# Shaping a nanobody against LOB domain-containing protein 23

The target is LOB domain-containing protein 23 from *Arabidopsis thaliana*. The site is a mostly helical surface that mixes hydrophobic side chains with polar and charged ones.

Target sequence: MNPKRCAACKYLRRRCPKDCVFSPYFPPNDPQKFACVHRIYGAGNVSKMLQQLPDQTRAEAVESLCFEAKCRVDDPVYGCVGIIHLLKTQIQKTQNELAKTQAEIAVAQTKLSQTHISDFM

Starting nanobody: EVQLLESGGGEVQPGGSLRLSCAASGFTGGALPVSWYRQAPGKQREWVSIIFGGGRTQYAESVKGRFTISRDNAKNTLYLQMSSLRAEDTAVYYCARYFIIEGGGGSLELVPYWGQGTLVTVKP

Computed backbone of the complex, before any changes:
Amino acid sequence: MNPKRCAACKYLRRRCPKDCVFSPYFPPNDPQKFACVHRIYGAGNVSKMLQQLPDQTRAEAVESLCFEAKCRVDDPVYGCVGIIHLLKTQIQKTQNELAKTQAEIAVAQTKLSQTHISDFM
Amino acid sequence: EVQLLESGGGEVQPGGSLRLSCAASGFTGGALPVSWYRQAPGKQREWVSIIFGGGRTQYAESVKGRFTISRDNAKNTLYLQMSSLRAEDTAVYYCARYFIIEGGGGSLELVPYWGQGTLVTVKP
């Protein structure tokens, strides 16, 4: 038995066994982490996934699963692909705005140089 | 519908190289991990490599430094570049991917899916 229940067992209101599949990845100090994946997938599905993965991969697999779950709170149909598409569009828009601003600066610098030369002449 | 198709297997001399591909059709969870497994004749399937949503990778100790996993999200394709191949690498190689499928009542399920496998033979 773990001396302190992990966030998953605390949420599920059960005893936390020594070999709890959730315990290493859902510490009690971050209850929202488990609540999110439970809300989206359910504890049973998360447990099945973790048991099928090699132990050394599970920590980062949990982080991937948590990220996808958080995206699906915002976009239930597309999840992280919907968010990635939105961010790509915003990056392109910002790059276009940056290029426009840089061109405006270059024009202003040319005009300033012409005015400066004219003032000396 | 979900389909996984492995390719790129074949016969190779020791020290040689091969590049395996796994094409997936259908969209599921983009951040979920994708992996390669292998099964030698008469042995249990063993994990080879995994790539995570953020692009980080992990490898079984037996292939570390020799194999490189990668993916092309635009083509929805997973790759395994194998180099310095040894006789012990002879196996059927499978890609494995978790798919998110809508269950009854609007719930989501994490479903593991395996390809058919591609045979790699490293000649003595």

All structures and outcomes here are computational predictions, and real binding may differ. Numbering is sequential along each chain and follows no antibody scheme.

At the start, the binder's CDR1 loop lies near target Glu68 and Arg72, CDR2 covers Thr57, Glu60 and Ala61, and CDR3 reaches Tyr41, Asn45, Met49 and Gln52. Each trial makes substitutions in the incumbent, the best binder so far, and they carry forward only if the variant replaces it.

## CDR1 and CDR2 along the target's helices

Trial 1 makes p.Gly29Lys/p.Phe52Tyr. Binder Gly29 grazes target Glu68 and Arg72, while Phe52 rests on Thr57, Glu60 and Ala61. The variant scores below the incumbent. Tyr52 keeps that packing and hydrogen-bonds to the Thr57 backbone, but Lys29 only brushes target Arg72 and Val81, and binder Ala31 loses its backbone hydrogen bond to Glu68. That loss, or a positive charge near Arg72, may outweigh the new bond.

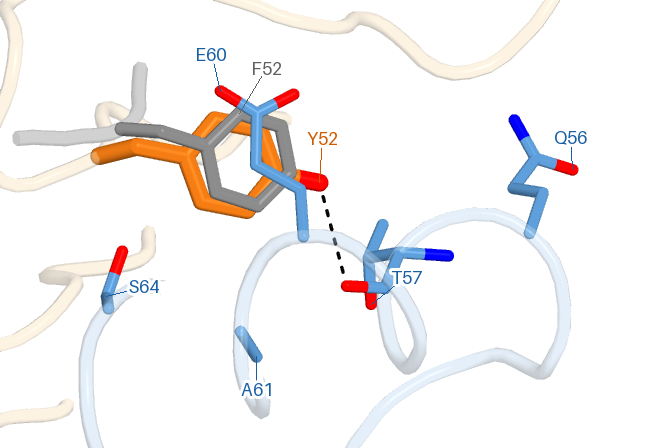
The p.Phe52Tyr substitution, with the old side chain gray, the new one orange, and target residues including Thr57, Glu60 and Ala61 blue. These views use one predicted model apiece and draw its polar contacts as dashes; the text counts only contacts that most of the models share.

Trial 2 introduces p.Phe27Arg/p.Pro112Asn, where the old residues lightly touch target Val81 and Gln52, respectively. It scores about level with the incumbent. Arg27 hydrogen-bonds to the backbone of target Val77, and Asn112 to Gln52. However, Arg27 sits near the like charge of target Arg72, and some packing is lost elsewhere, so gains and costs may cancel.

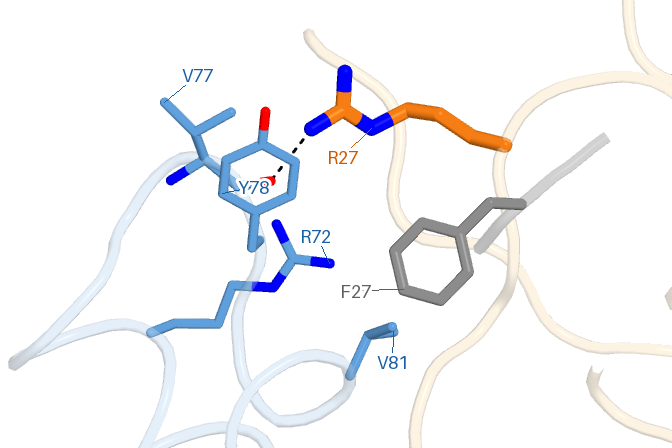
The p.Phe27Arg substitution beside target Arg72, Val77, Tyr78 and Val81.

## CDR3 at target Met49 and Gln52

Trial 3 makes p.Tyr98Phe alone. Binder Tyr98 lies against target Met49 and hydrogen-bonds to Gln52. The result is roughly a tie. Phe98 packs against both residues, suggesting that ring contact can stand in for the hydrogen bond.

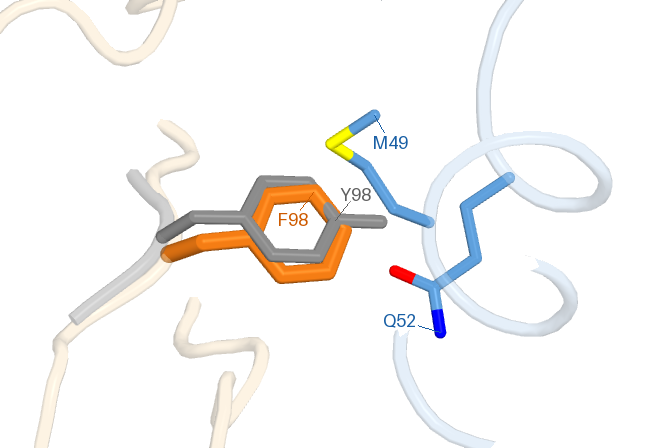
The p.Tyr98Phe substitution near target Met49 and Gln52, with the old binder laid onto the new pose.

Trial 4 combines p.Tyr98Phe/p.Pro112Leu, replacing the same tyrosine and the proline that skims target Gln52. This pair scores above the incumbent and replaces it. Phe98 contacts target Met49, Gln52 and Leu53, and Leu112 settles against Gln52. Since Phe98 alone makes little difference, the gain appears to need Leu112, by itself or together with the ring. Leucine reaches farther than proline and may cover the nonpolar stem of the glutamine.

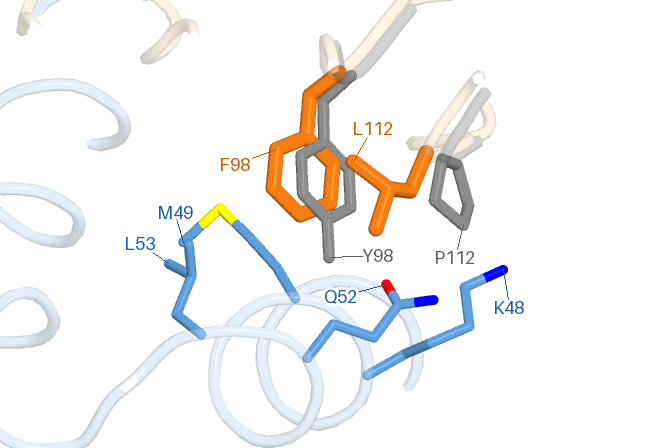
The p.Tyr98Phe/p.Pro112Leu pair with target Lys48, Met49, Gln52 and Leu53.

## CDR1 near target Glu68 and Ala61

Trial 5 tests p.Ala31Asp/p.Glu102Asp. Binder Ala31 hydrogen-bonds through its backbone to target Glu68, and Glu102 has no lasting target contact. The variant scores about even with the incumbent. The pose shifts, and Asp31 forms a salt bridge with target Arg72 while pressing against the negative Glu68. Asp102 stays unengaged. Attraction and repulsion plausibly offset each other on this mixed-charge patch.

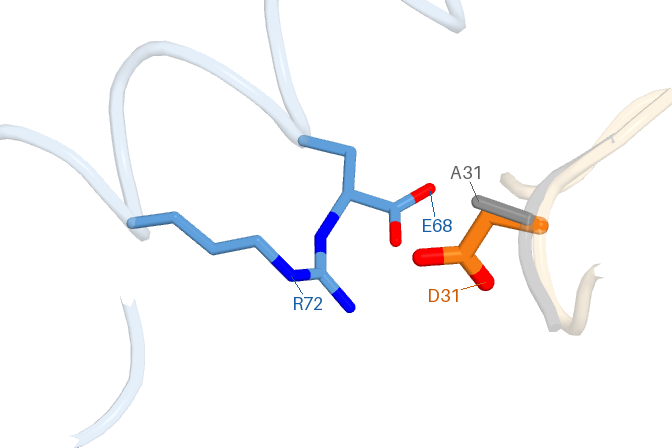
The p.Ala31Asp substitution by target Glu68 and Arg72, with the old binder superimposed on the new pose.

Trial 6 replaces the same alanine, bonded to target Glu68, through p.Ala31Val. It scores below the incumbent. Val31 packs against target Phe67, Glu68 and Cys80, but binder Phe98 loses contact with Gln52. The branched side chain may disturb the seating elsewhere, so more local packing need not mean a better design.

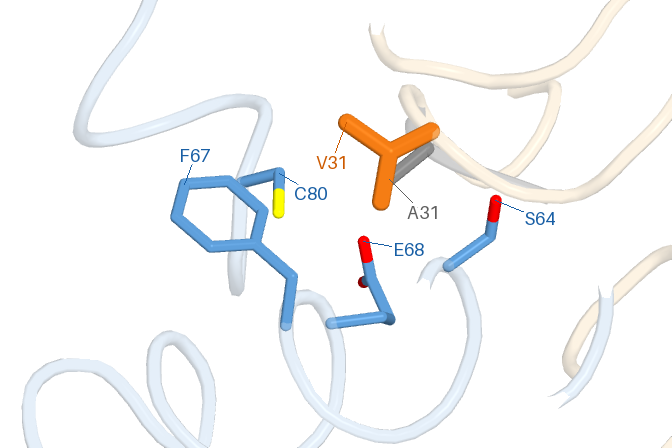
The p.Ala31Val substitution among target Ser64, Phe67, Glu68 and Cys80.

In trial 7, p.Pro33Ile changes a residue that now rests on target Ala61. Scoring slightly above the incumbent, the variant takes its place. Ile33 also rests on Ala61, and binder Ala31 loses its bond to Glu68, so the contacts do not explain this small gain.

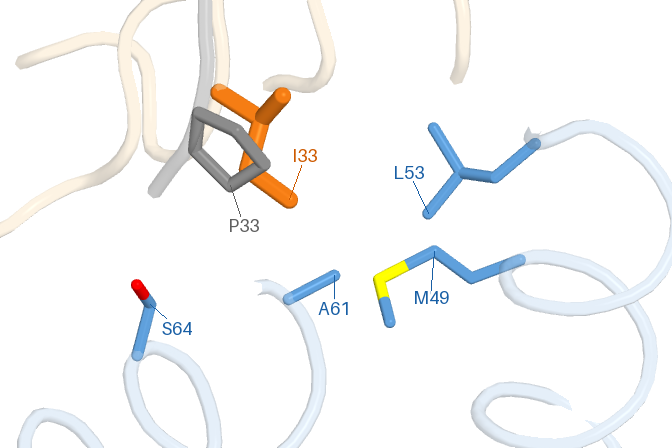
The p.Pro33Ile substitution with target Met49, Leu53, Ala61 and Ser64.

## The CDR3 tip and the CDR2 contact at target Thr57

Trial 8 makes p.Ser107Thr at a position with no stable hold on the target. The variant scores about the same as the incumbent. Thr107 brushes target Ile40 and Tyr41, and binder Leu108 gains a backbone-to-backbone hydrogen bond with Ile40. Binder Ile100 leaves Tyr41, however, which may make this an even trade.

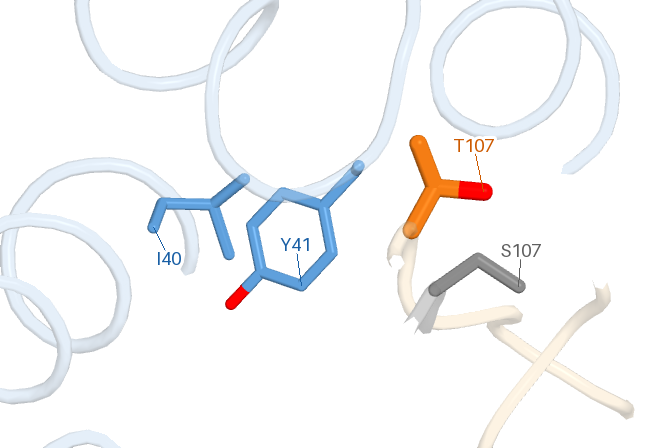
The p.Ser107Thr substitution next to target Ile40 and Tyr41.

Trial 9 applies p.Phe52Lys/p.Phe98Tyr. Binder Phe52 covers target Thr57, Glu60 and Ala61, while Phe98 covers Met49, Gln52 and Leu53. The pair scores far below the incumbent, and no reliable pose emerges from which to read contacts. Tyrosine at 98 is tolerated in the starting design, so suspicion falls on swapping the ring at 52 for a flexible, charged chain, although this trial cannot separate the two.

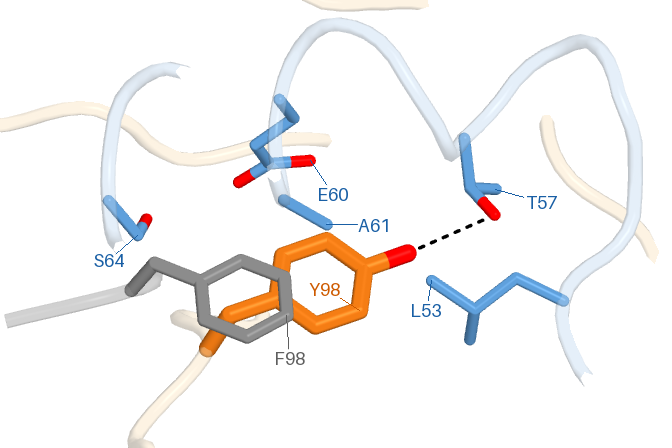
The p.Phe98Tyr substitution with target Leu53, Thr57, Glu60, Ala61 and Ser64, the old binder laid onto the new pose.

Trial 10 tests p.Phe52His/p.Leu110Met. Binder Phe52 sits on its Thr57 patch, and Leu110 touches target Tyr41, Met49 and Leu65. This variant scores below the incumbent. His52 keeps the old ring's partners. Met110 packs against Asn45 and Met49 and makes backbone hydrogen bonds to target Asn45 and Lys48, but gives up Tyr41 and Leu65. Either the lost hydrophobic contact or the more polar ring could be responsible.

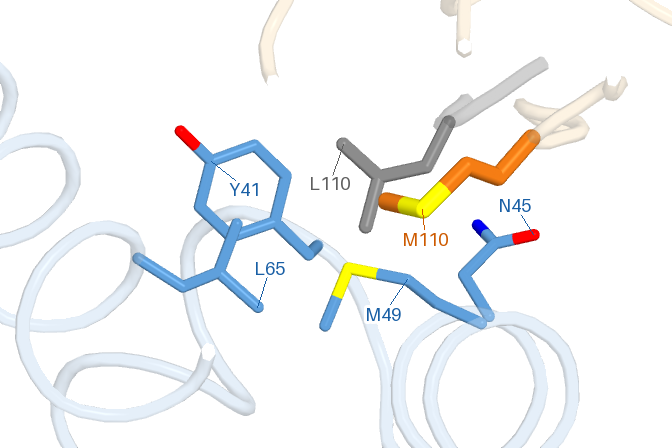
The p.Leu110Met substitution among target Tyr41, Asn45, Met49 and Leu65.

Trial 11 makes p.Leu32Gly/p.Phe52Tyr, changing a leucine that leans on target Glu68 and the ring over Thr57, Glu60 and Ala61. The pair scores below the incumbent. Tyr52 again adds a bond to the Thr57 backbone, while Gly32 makes no steady contact and binder Leu108 loses its backbone bond to target Asn45. Glycine may loosen CDR1, though the tyrosine could share the cost.

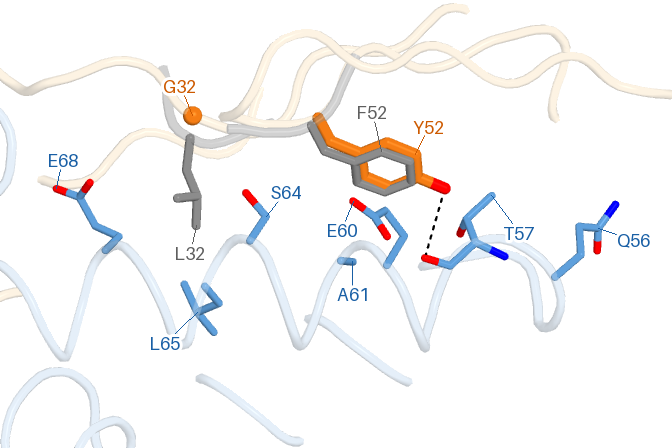
The p.Leu32Gly/p.Phe52Tyr pair with target residues including Thr57, Glu60, Ala61 and Glu68.

## The base of CDR1 and the CDR3 tip

Trial 12 introduces p.Val34Ser/p.Ser107Thr, and neither old residue consistently touches the target. The variant scores above the incumbent and succeeds it. Neither new residue makes steady contact, so the contacts offer no explanation. Because Thr107 alone ties on the same background, Ser34 seems to matter, alone or in combination, perhaps by altering how the loops are supported.

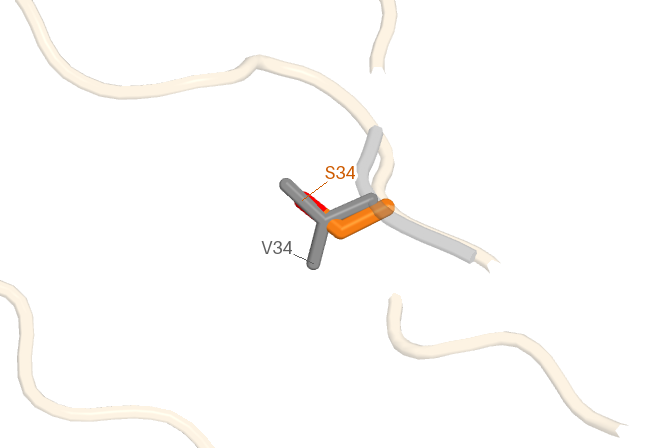
The p.Val34Ser substitution, with no target residue near enough to be drawn.

## CDR2 near target Glu60 and CDR3 over Met49

Trial 13 tests p.Arg56His/p.Phe98Trp. Binder Arg56 packs against target Glu60 and forms a salt bridge with it, and Phe98 contacts Met49, Gln52 and Leu53. The variant and the incumbent score about alike. His56 keeps the packing without the bridge, and Trp98 keeps Met49 and Gln52 but not Leu53. New contacts from binder Ile33 to target Met49 and Ser64 may compensate.

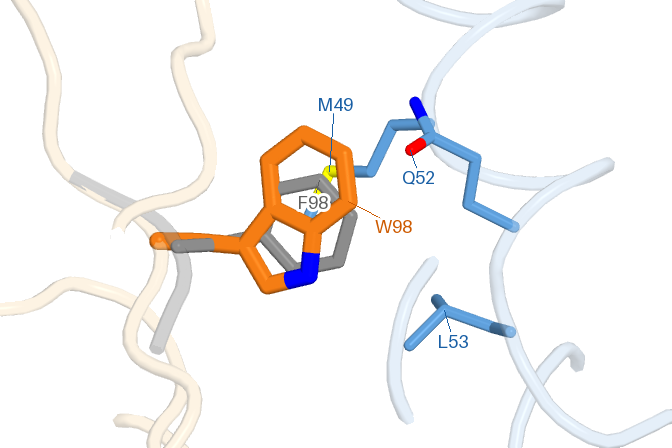
The p.Phe98Trp substitution beside target Met49, Gln52 and Leu53.

Trial 14 makes p.Gln58Leu/p.Phe98Leu. Binder Gln58 skims target Gln56, Thr57 and Glu60, while Phe98 lies across Met49, Gln52 and Leu53. The pair scores far below the incumbent. Leu58 meets Glu60, Leu98 retains only Met49, and binder Leu32, Ile33 and Ile50 lose their usual partners. A smaller side chain at 98, a hydrophobic one against Glu60, or both may unsettle the interface.

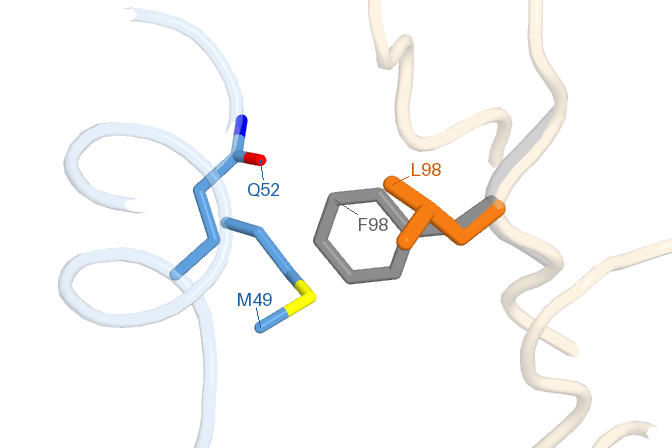
The p.Phe98Leu substitution near target Met49 and Gln52, with the old binder superimposed on the new pose.

## The whole interface

The best design comes from trial 12 and carries p.Pro33Ile/p.Val34Ser/p.Tyr98Phe/p.Ser107Thr/p.Pro112Leu. It scores far above the starting nanobody, and its interface is predicted with moderate confidence.

Final nanobody: EVQLLESGGGEVQPGGSLRLSCAASGFTGGALISSWYRQAPGKQREWVSIIFGGGRTQYAESVKGRFTISRDNAKNTLYLQMSSLRAEDTAVYYCARFFIIEGGGGTLELVLYWGQGTLVTVKP

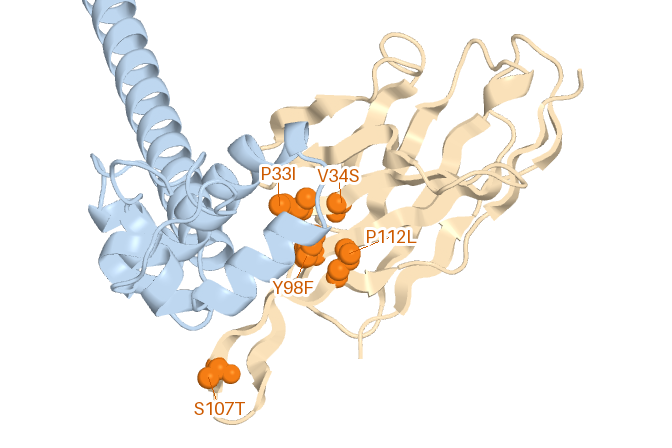
The final complex, with the target pale blue, the binder pale orange, and side chains that differ from the start as orange spheres.

The predictions favor hydrophobic coverage of this helical surface. In CDR3, that means an aromatic residue at 98 over target Met49 and Gln52, with leucine at 112 against Gln52. Binder Ile100 and Leu110 extend the packing around target Tyr41, and the Leu108 backbone bonds to Asn45.

Around target Thr57, the favored design keeps framework Trp47 and CDR2 Ile50 and Phe52, with Arg56 paired to target Glu60, though that salt bridge appears replaceable. Every variant lacking Phe52 scores below its incumbent, but each also carries a second substitution. In CDR1, the predictions favor keeping Ala31 and Leu32, with Ser34 nearby and a slight preference for Ile33 against target Ala61.

They argue against valine at 31 and, less certainly, glycine at 32, leucine at 58 or 98, and methionine at 110. Variants that add charge near target Glu68 and Arg72 show no predicted benefit, and an extra hydrogen bond seems a poor trade for established packing.